Mutating a minibinder against Staphylococcus HisH

The target is the imidazole glycerol phosphate synthase subunit HisH from Staphylococcus.

Target sequence: GYEVVVSNNQNIIDQAETIILPGVGHFKDAMSEIKRLNLDAILAKNTDKKMIGICLGMQLMYEYSDEGDASGLGFIPGNISRIQTEYPVPHLGWNNLVSKHPMLNQDVYFVHSYQAPMSENVIAYAQYGTDIPAIVQFNNYIV

Starting binder sequence: GEEEFVALVAQAIAILAKQEDPDAADPEPAVEEDENGNPSRITLRFPDRNEEIVIEFDDDGEWRLVAVRRRN

The predicted pose of the binder on its target:
């Protein structure tokens, strides 16, 4: 079985094998909260662990976002930028995730104007005139 | 909101569980709420086995990380 705890406690995070960053909302506001709660320091001490970022949490793992002109956590190289597509922006509505992990091939609701770049860290993305990452996995921190 | 947070956390945990046991059926989430309507506990039941993963919340309502480790 698994022990799973939603917690900002450093001892609990330090003992984790995998850390999940979920989130919704605006990049800048989320990074402000992370810094206020000292979570950026807690996460930086634990980059040797698998980390899974989902939706906004996925974006926070990147270096910078044009949304609010804010620095991210910087675990994954790249910047979050406005979606470039012929379709309306923001990307609103249900869309299917595309993944080589079949359990991830399901519909997810999107409310996004900004996207991460595609990379080998992306384990699921949606198609909306371009590929829009939704879930990333950081499990390979090279020393 | 909170419903999306709960759904995303449940999805991520289900992914981890299936990596350990690829034959597991998709888990069924159940959410318990405190007296204020905030999630206090999420249970993921695997219907093809008599097994659950319990997700605990250590405090109310603030943005949080999720820590996962194996027991047993």
């Amino acid at each position: 079985g698994y022990e799973v705890v939603v917690s900002n406690n450093q001892n609990i995070i330090d003992q984790a094998e995998t850390i999940i960053l979920p989130g919704v909302g605006h990049f800048k506001d989320a990074m402000s909260e992370i810094k206020r709660l000292n979570l950026d320091a807690i996460l930086a001490k634990n980059t040797d662990k698998k980390m899974i970022g989902i939706c906004l949490g996925m974006q926070l793992m990147y270096e910078y976002s044009d949304e609010g002109d804010a620095s991210g956590l910087g675990f994954i190289p790249g910047n979050i930028s406005r979606i470039q597509t012929e379709y309306p922006v923001p990307h609103l509505g249900w869309n299917n995730l595309v993944s080589k992990h079949p359990m991830l091939n399901q519909d997810v609701y999107f409310v996004h104007s900004y996207q991460a770049p595609m990379s080998e860290n992306v384990i699921a993305y949606a198609q909306y005139g371009t590929d829009i990452p939704a879930i990333v996995q950081f499990n390979n921190y090279i020393v | 909101g909170e419903e999306e947070f709960v759904a995303l956390v449940a999805q991520a945990i289900a992914i981890l569980a299936k990596q350990e046991d690829p034959d597991a059926a998709d888990p069924e989430p159940a959410v318990e709420e405190d007296e204020n309507g905030n999630p206090s506990r999420i249970t993921l039941r695997f219907p093809d086995r008599n097994e659950e993963i319990v997700i605990e919340f250590d405090d109310d309502g603030e943005w949080r990380l999720v820590a996962v480790r194996r027991r047993n």

All structures and effects on binding described here are computed by a structure prediction model, and none is measured in a laboratory.

1. Each candidate is made from the best design so far, called the parent, and compared with it. The first carries Leu16Lys in the binder's first helix, where the leucine rests against the target's Thr18 and Ile52 and makes a backbone hydrogen bond to its Tyr2. The mutation is predicted to impair binding, and the starting design remains the parent. The model cannot place the candidate reliably, so its contacts are unknown. A likely problem is the cost of burying a charged amino group on a largely nonpolar patch.

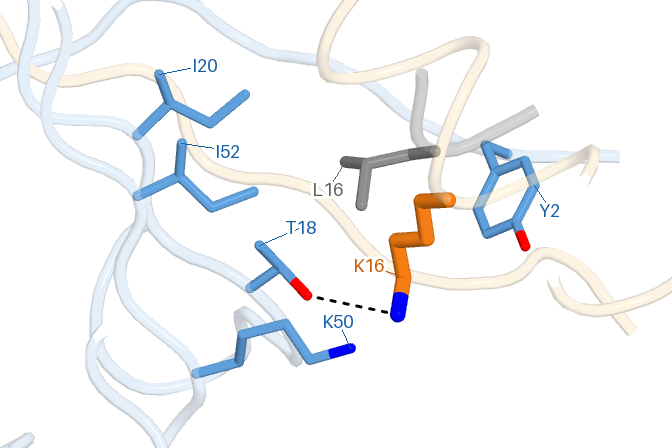
Leu16Lys with the target's Tyr2, Thr18, Ile20, Lys50 and Ile52, showing the old side chain in gray, the new one in orange and target residues in blue. In every panel, a dashed line is a polar contact in that particular model; the description keeps to bonds found in a majority of the models.

2. Glu20Ala shortens a residue farther along the same helix that only grazes the target's Tyr2. The calculation disfavors this candidate, and it is dropped. No dependable bound structure emerges, and so faint an original contact does little to explain the result.

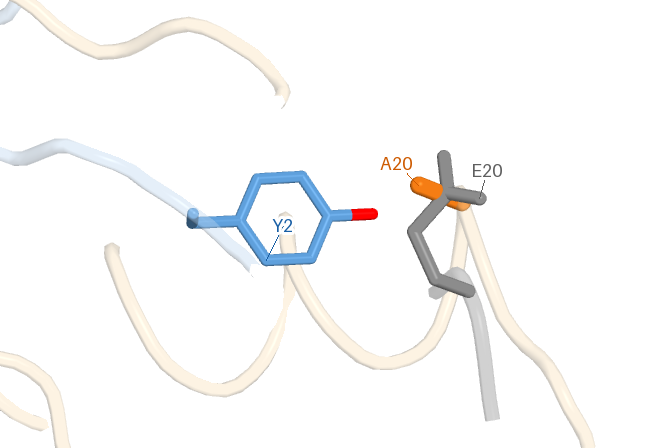
Glu20Ala beside the target's Tyr2.

3. Ala67Tyr puts a large ring on the binder's fourth strand. The alanine pairs its backbone with the target's Val5, while its methyl group touches the target's Ile12. This candidate is predicted to bind much more weakly and is discarded. Its placement is uncertain, but a plausible reading is that strand pairing holds position 67 so close to the target that a tyrosine has nowhere to go.

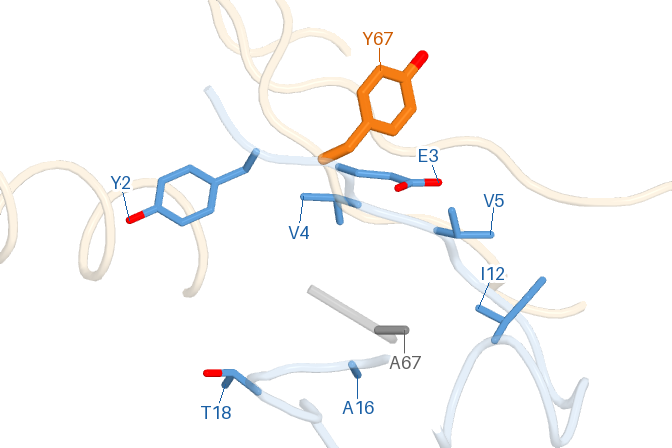
Ala67Tyr, overlaid on the parent's pose, with target residues including Val4, Val5, Ile12 and Ala16.

4. Trp63Asp exchanges an aromatic loop residue for a small acidic one. The tryptophan lies against the target's Ile34 and Leu60 and makes a backbone hydrogen bond to its Asn8. The mutation is predicted to be harmless, though no improvement, so the parent stays. The aspartate sits by the target's Val6, Ser7 and Asn8 and hydrogen bonds to the Asn8 backbone. The binder's Glu62 also gains a backbone hydrogen bond to Asn8, while its Arg64 leaves Val6. These polar contacts may make up for the lost hydrophobic ones.

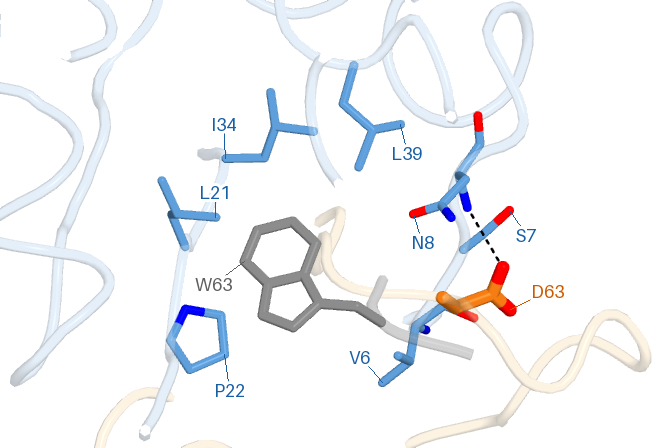
Trp63Asp with target residues including Val6, Ser7, Asn8, Ile34 and Leu39.

5. Glu56Leu alters a binder loop residue whose backbone hydrogen bonds to the backbone of the target's Val4 and Val6. The change is expected to hurt and is not kept. The model finds no convincing arrangement for the complex. Leucine could in principle make the same backbone bonds, so the known contacts leave this outcome unexplained.

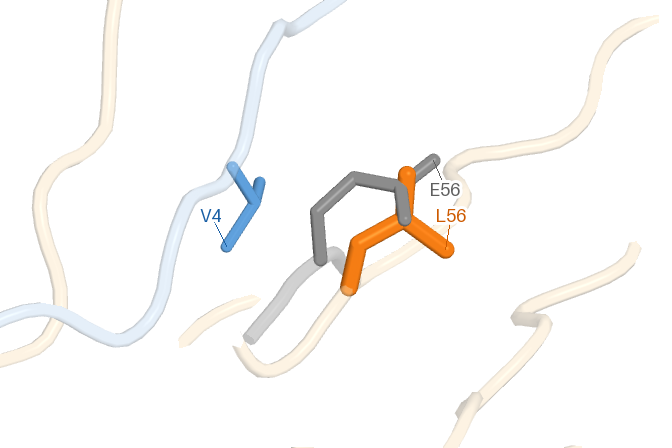
Glu56Leu next to the target's Val4.

6. Leu16Phe returns to the helix position that touches the target's Thr18 and Ile52 and bonds through its backbone to Tyr2. Predicted binding is essentially unchanged, and the leucine is retained. The phenylalanine leans on Tyr2 and Thr18, without the Ile52 contact or the hydrogen bond. Small gains and losses appear elsewhere: the binder's Ile15 reaches the target's Ile135, for example, while its Ala67 leaves the target's Ile12. Taken with the lysine result, this suggests that nonpolar character matters more here than exact shape.

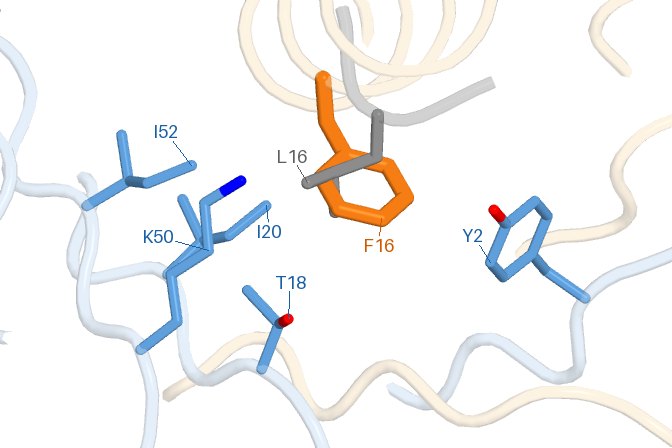
Leu16Phe with the target's Tyr2, Thr18, Ile20, Lys50 and Ile52.

7. Val68Lys changes a residue of the fourth strand that nestles among the target's Tyr2, Val4, Thr18 and Ile20 and pairs its backbone with Glu17 and Thr18. The calculation strongly disfavors it, leaving the parent in place. There is no trustworthy pose to inspect. Valine suits both a strand and a snug hydrophobic site, whereas lysine probably brings too much length and a charge with no partner.

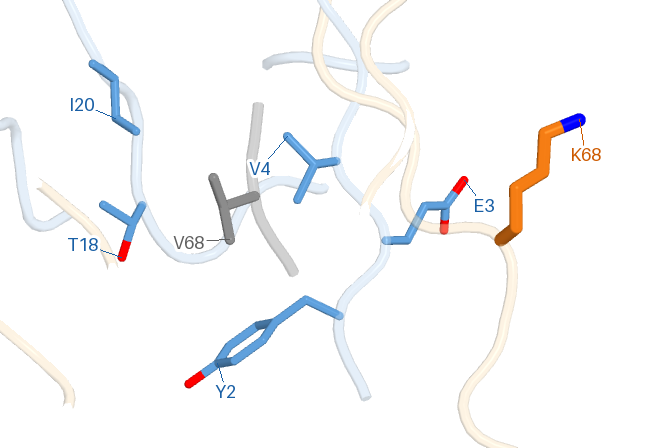
Val68Lys, overlaid on the parent's pose, with the target's Tyr2, Glu3, Val4, Thr18 and Ile20.

8. Phe5Asp places an acid early in the binder's first helix, where the phenylalanine just brushes the target's Val6 and Pro22. It is predicted to be harmful and is set aside. The bound arrangement is uncertain, and the light original contacts offer little explanation. The ring may support the binder's own fold, or a charge may be unwelcome beside these nonpolar residues.

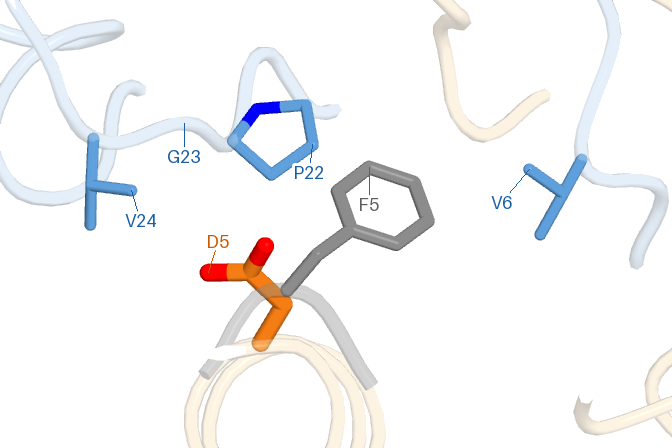
Phe5Asp with the target's Val6, Pro22, Gly23 and Val24.

9. Ala67Met puts a flexible, unbranched side chain in place of the alanine that pairs with the target's Val5 and touches its Ile12. Binding is predicted to be severely impaired, so the alanine stays. Once again the model cannot settle on a pose. Since methionine and tyrosine differ in shape and polarity yet fare alike, lack of room is the simplest inference.

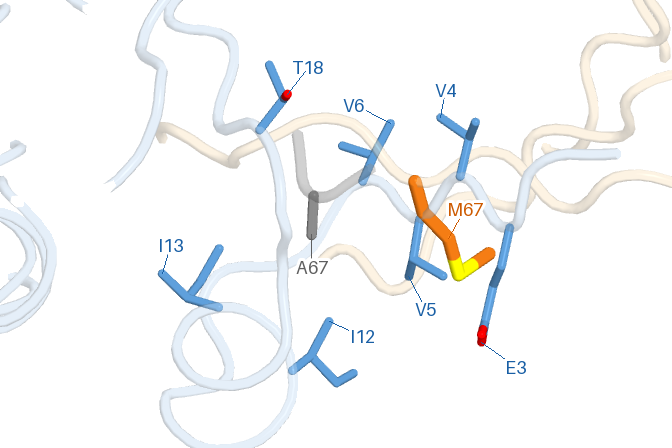
Ala67Met, overlaid on the parent's pose, with target residues including Val5, Val6, Ile12 and Ile13.

10. Ala12Leu enlarges a residue in the middle of the first helix that contacts the target's Ile20. The candidate is predicted to bind more weakly and goes no further. It yields no reliable complex. Although leucine matches the hydrophobic surroundings, its extra bulk may keep the helix from seating properly.

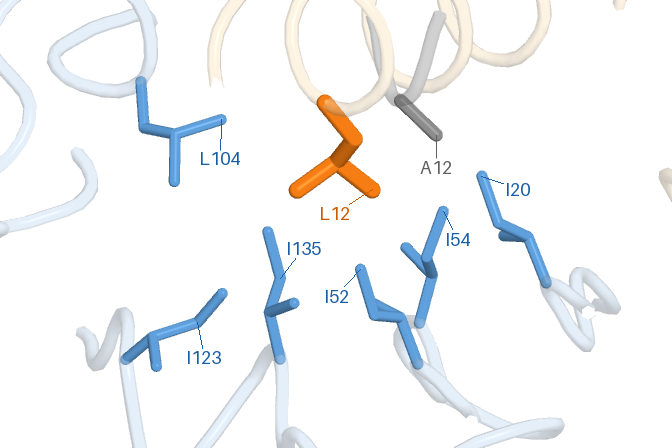
Ala12Leu with target residues including Ile20, Ile52, Ile54 and Ile135.

11. Leu8Gln introduces a polar amide one helical turn earlier, where the leucine touches the target's Ile54. This mutation is predicted to improve binding greatly, and the candidate becomes the parent. The glutamine keeps the Ile54 contact, adds one with the target's Pro22 and hydrogen bonds to the backbone of its Gly23. Elsewhere, the binder's Ile15 reaches the target's Ile123 and Ile135 and its Ile53 meets Val4, although Ala67 loses the target's Ile12. Glutamine probably suits the site because its carbon stem can lie on nonpolar residues while its tip satisfies a backbone group that leucine cannot.

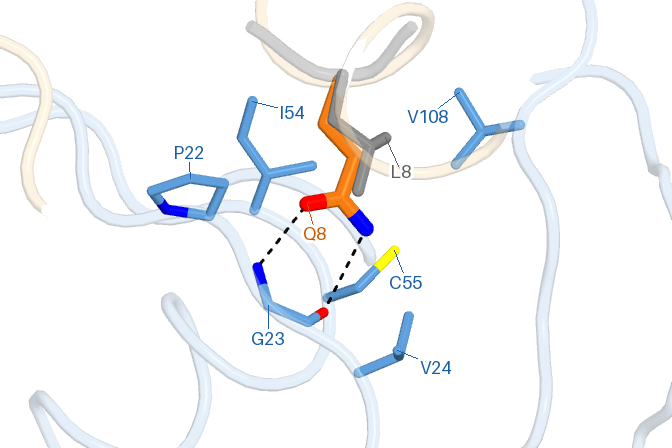
Leu8Gln with target residues including Pro22, Gly23, Val24 and Ile54.

12. Gln11Ala trims a helix residue that, in the new parent, lies along the target's Met103 and Leu104 and hydrogen bonds to the Leu104 backbone. The calculation favors the candidate, which takes over as parent with both Gln8 and Ala11. The alanine gives up those contacts and touches the target's Gln106. The binder's Arg71 gains contact with the target's Glu3, while Leu16 loses its backbone bond to Tyr2. The contacts do not clearly explain the gain, though alanine favors helices and may fit more easily beside this target loop.

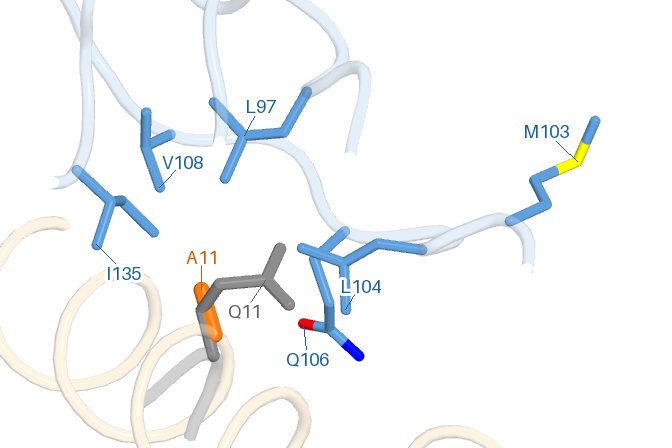
Gln11Ala with target residues including Met103, Leu104 and Gln106.

13. Lys18Arg keeps the positive charge at a helix position that hydrogen bonds to the backbone of the target's Met103 and touches its Leu104. It makes no real difference to predicted binding and is not carried forward. The arginine preserves both interactions and adds a hydrogen bond to the backbone of the target's Pro102, and the binder's Leu16 regains its bond to Tyr2. Either long, basic side chain appears able to serve this loop.

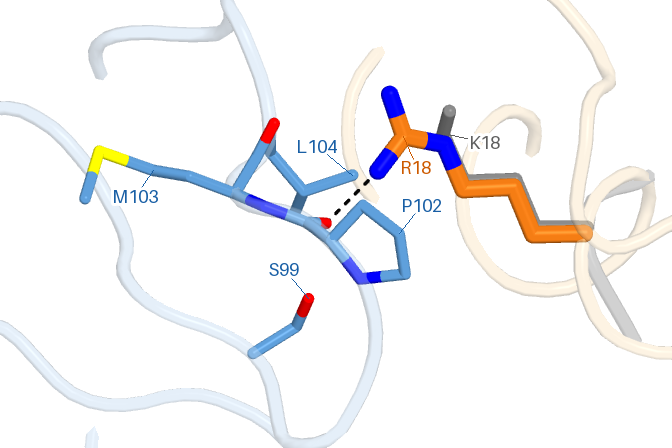
Lys18Arg with the target's Ser99, Pro102, Met103 and Leu104.

14. Ala12Phe sets an aromatic ring at the helix position facing the target's Ile20. It is expected to hurt, and the parent is unchanged. The ring does reach the target's Ile20, Ile52, Ile54 and Ile135. However, the binder's Ile15 shifts from the target's Ile123 and Ile135 toward Met103 and Gln106, and its Leu16 loses Thr18. As with leucine, added bulk seems to disturb the helix, so that one residue gains contacts at its neighbors' expense.

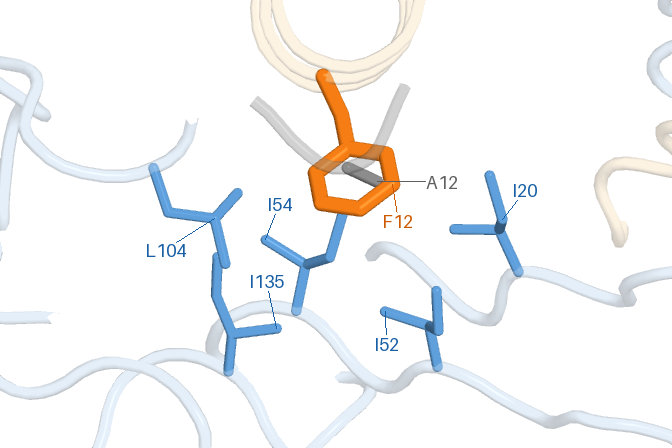
Ala12Phe with the target's Ile20, Ile52, Ile54, Leu104 and Ile135.

15. Glu3Asn removes a charge near the binder's amino terminus, where the glutamate makes only glancing contact with the target's Trp94. The calculation is indifferent, so the glutamate remains. Asparagine touches Trp94 just as lightly, and minor contacts appear elsewhere, such as the binder's Trp63 with the target's Glu33. This position probably lies too near the rim for the swap to matter.

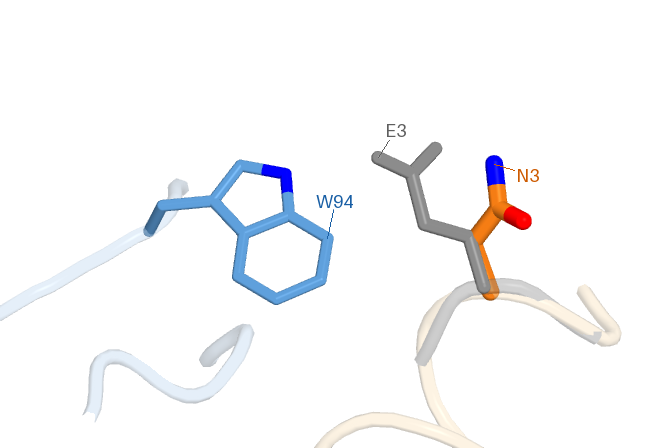
Glu3Asn beside the target's Trp94.

16. Arg69Asn shortens and neutralizes a residue on the fourth strand. The arginine makes a salt bridge and a backbone pairing with the target's Glu3, hydrogen bonds to its Gln15 and rests on its Glu17. The mutation is predicted to be helpful, and this candidate becomes the parent. Asparagine keeps the backbone pairing and the Glu17 contact, trading the salt bridge and the Gln15 bond for a hydrogen bond to the Glu17 backbone. The binder's Leu16 engages Tyr2 and its Lys18 touches Pro102, while Val68 loses the target's Val4 and Thr18. A short side chain fixed to the target's backbone may cost less flexibility than a long one, and the binder's Arg71 still supplies a salt bridge to Glu3.

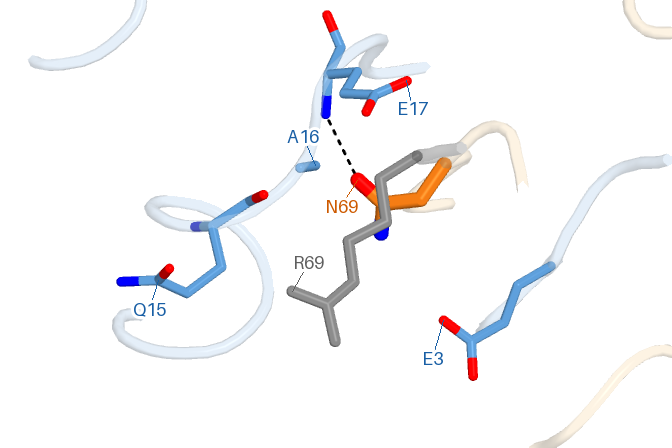
Arg69Asn with the target's Glu3, Gln15, Ala16 and Glu17.

17. Ala14Asn adds an amide at a helix position that scarcely reaches the target's Leu104 and Gln106. It is expected neither to help nor to hurt, and the parent stands. The asparagine meets both residues more fully and hydrogen bonds to Gln106. Meanwhile, the binder's Asp26 loses its contact with Gln106 and its bond to the backbone of the target's Asn105. One attachment to this loop seems simply to replace another.

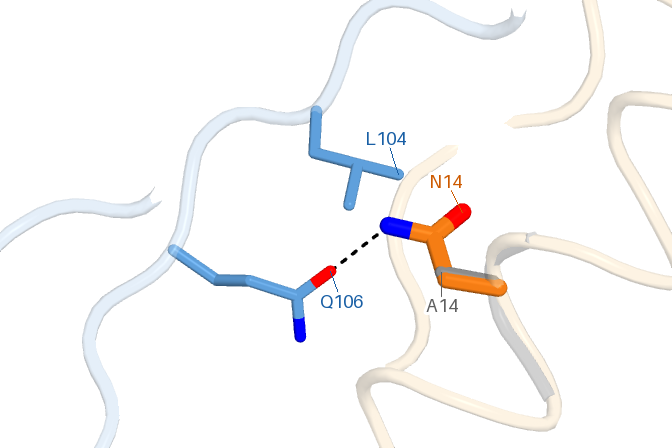
Ala14Asn with the target's Leu104 and Gln106.

18. Gln8Ser shortens the helix residue that touches the target's Pro22 and Ile54 and hydrogen bonds to its Gly23 backbone. The candidate is predicted to bind far more weakly, so the glutamine is kept. Serine retains only the Ile54 contact. Despite some new contacts elsewhere, the binder's Ala7, Ala11 and Ala17 lose their links to the target's Trp94, Gln106 and Tyr2, respectively. Leucine lacks the polar tip and serine lacks the reach, which suggests that this site calls for both.

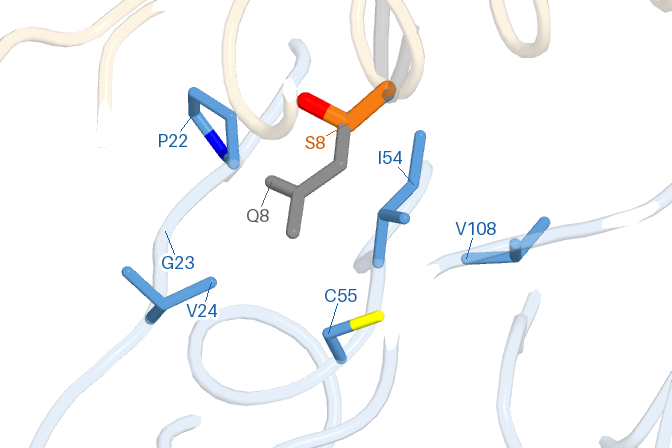
Gln8Ser with target residues including Pro22, Gly23, Val24 and Ile54.

The best design overall is candidate 16, which combines Leu8Gln, Gln11Ala and Arg69Asn. It is predicted to bind much more tightly than the starting design, and its interface is modelled with confidence.

Final binder sequence: GEEEFVAQVAAAIAILAKQEDPDAADPEPAVEEDENGNPSRITLRFPDRNEEIVIEFDDDGEWRLVAVNRRN

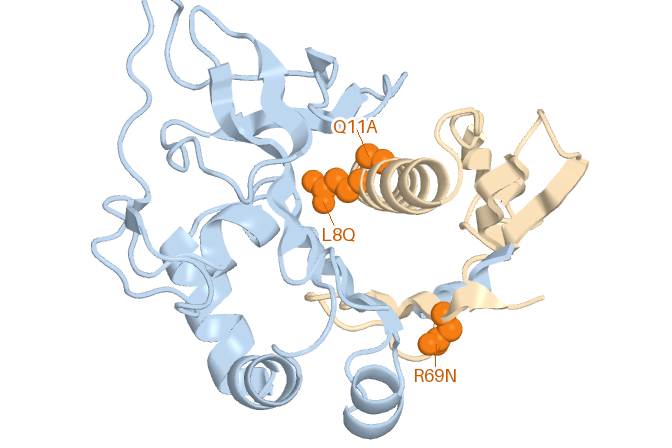
The whole final complex, with the target in pale blue, the binder in pale orange and the side chains that differ from the start as orange spheres.

Against this target, the predictions favor a binder that pairs its backbone with the target's strands and lays a helix across the adjoining hydrophobic surface. Binder positions 56, 58 and 65 to 69, together with 71, pair with the target from Gly1 to Ser7 and from Glu17 to Ile20. In this region the favored side chains are a tiny one at 67, a compact hydrophobic one at 68 and a short amide at 69 that can bond to the target's Glu17 backbone.

On the helix, the largest predicted gain comes from glutamine at 8, long enough to reach the target's Gly23 backbone while covering Pro22 and Ile54. Alanine is preferred at 11 and 12, leucine or phenylalanine suits 16, and lysine or arginine suits 18. Positions 3, 14 and 63 tolerate the polar replacements tried, without benefit.

The calculations argue against bulk at 12 and 67, lysine at the hydrophobic positions 16 and 68, and serine at 8. They also favor keeping Phe5, Glu20 and Glu56, for less clear reasons. An added contact is most promising when it leaves the neighboring residues seated against the target.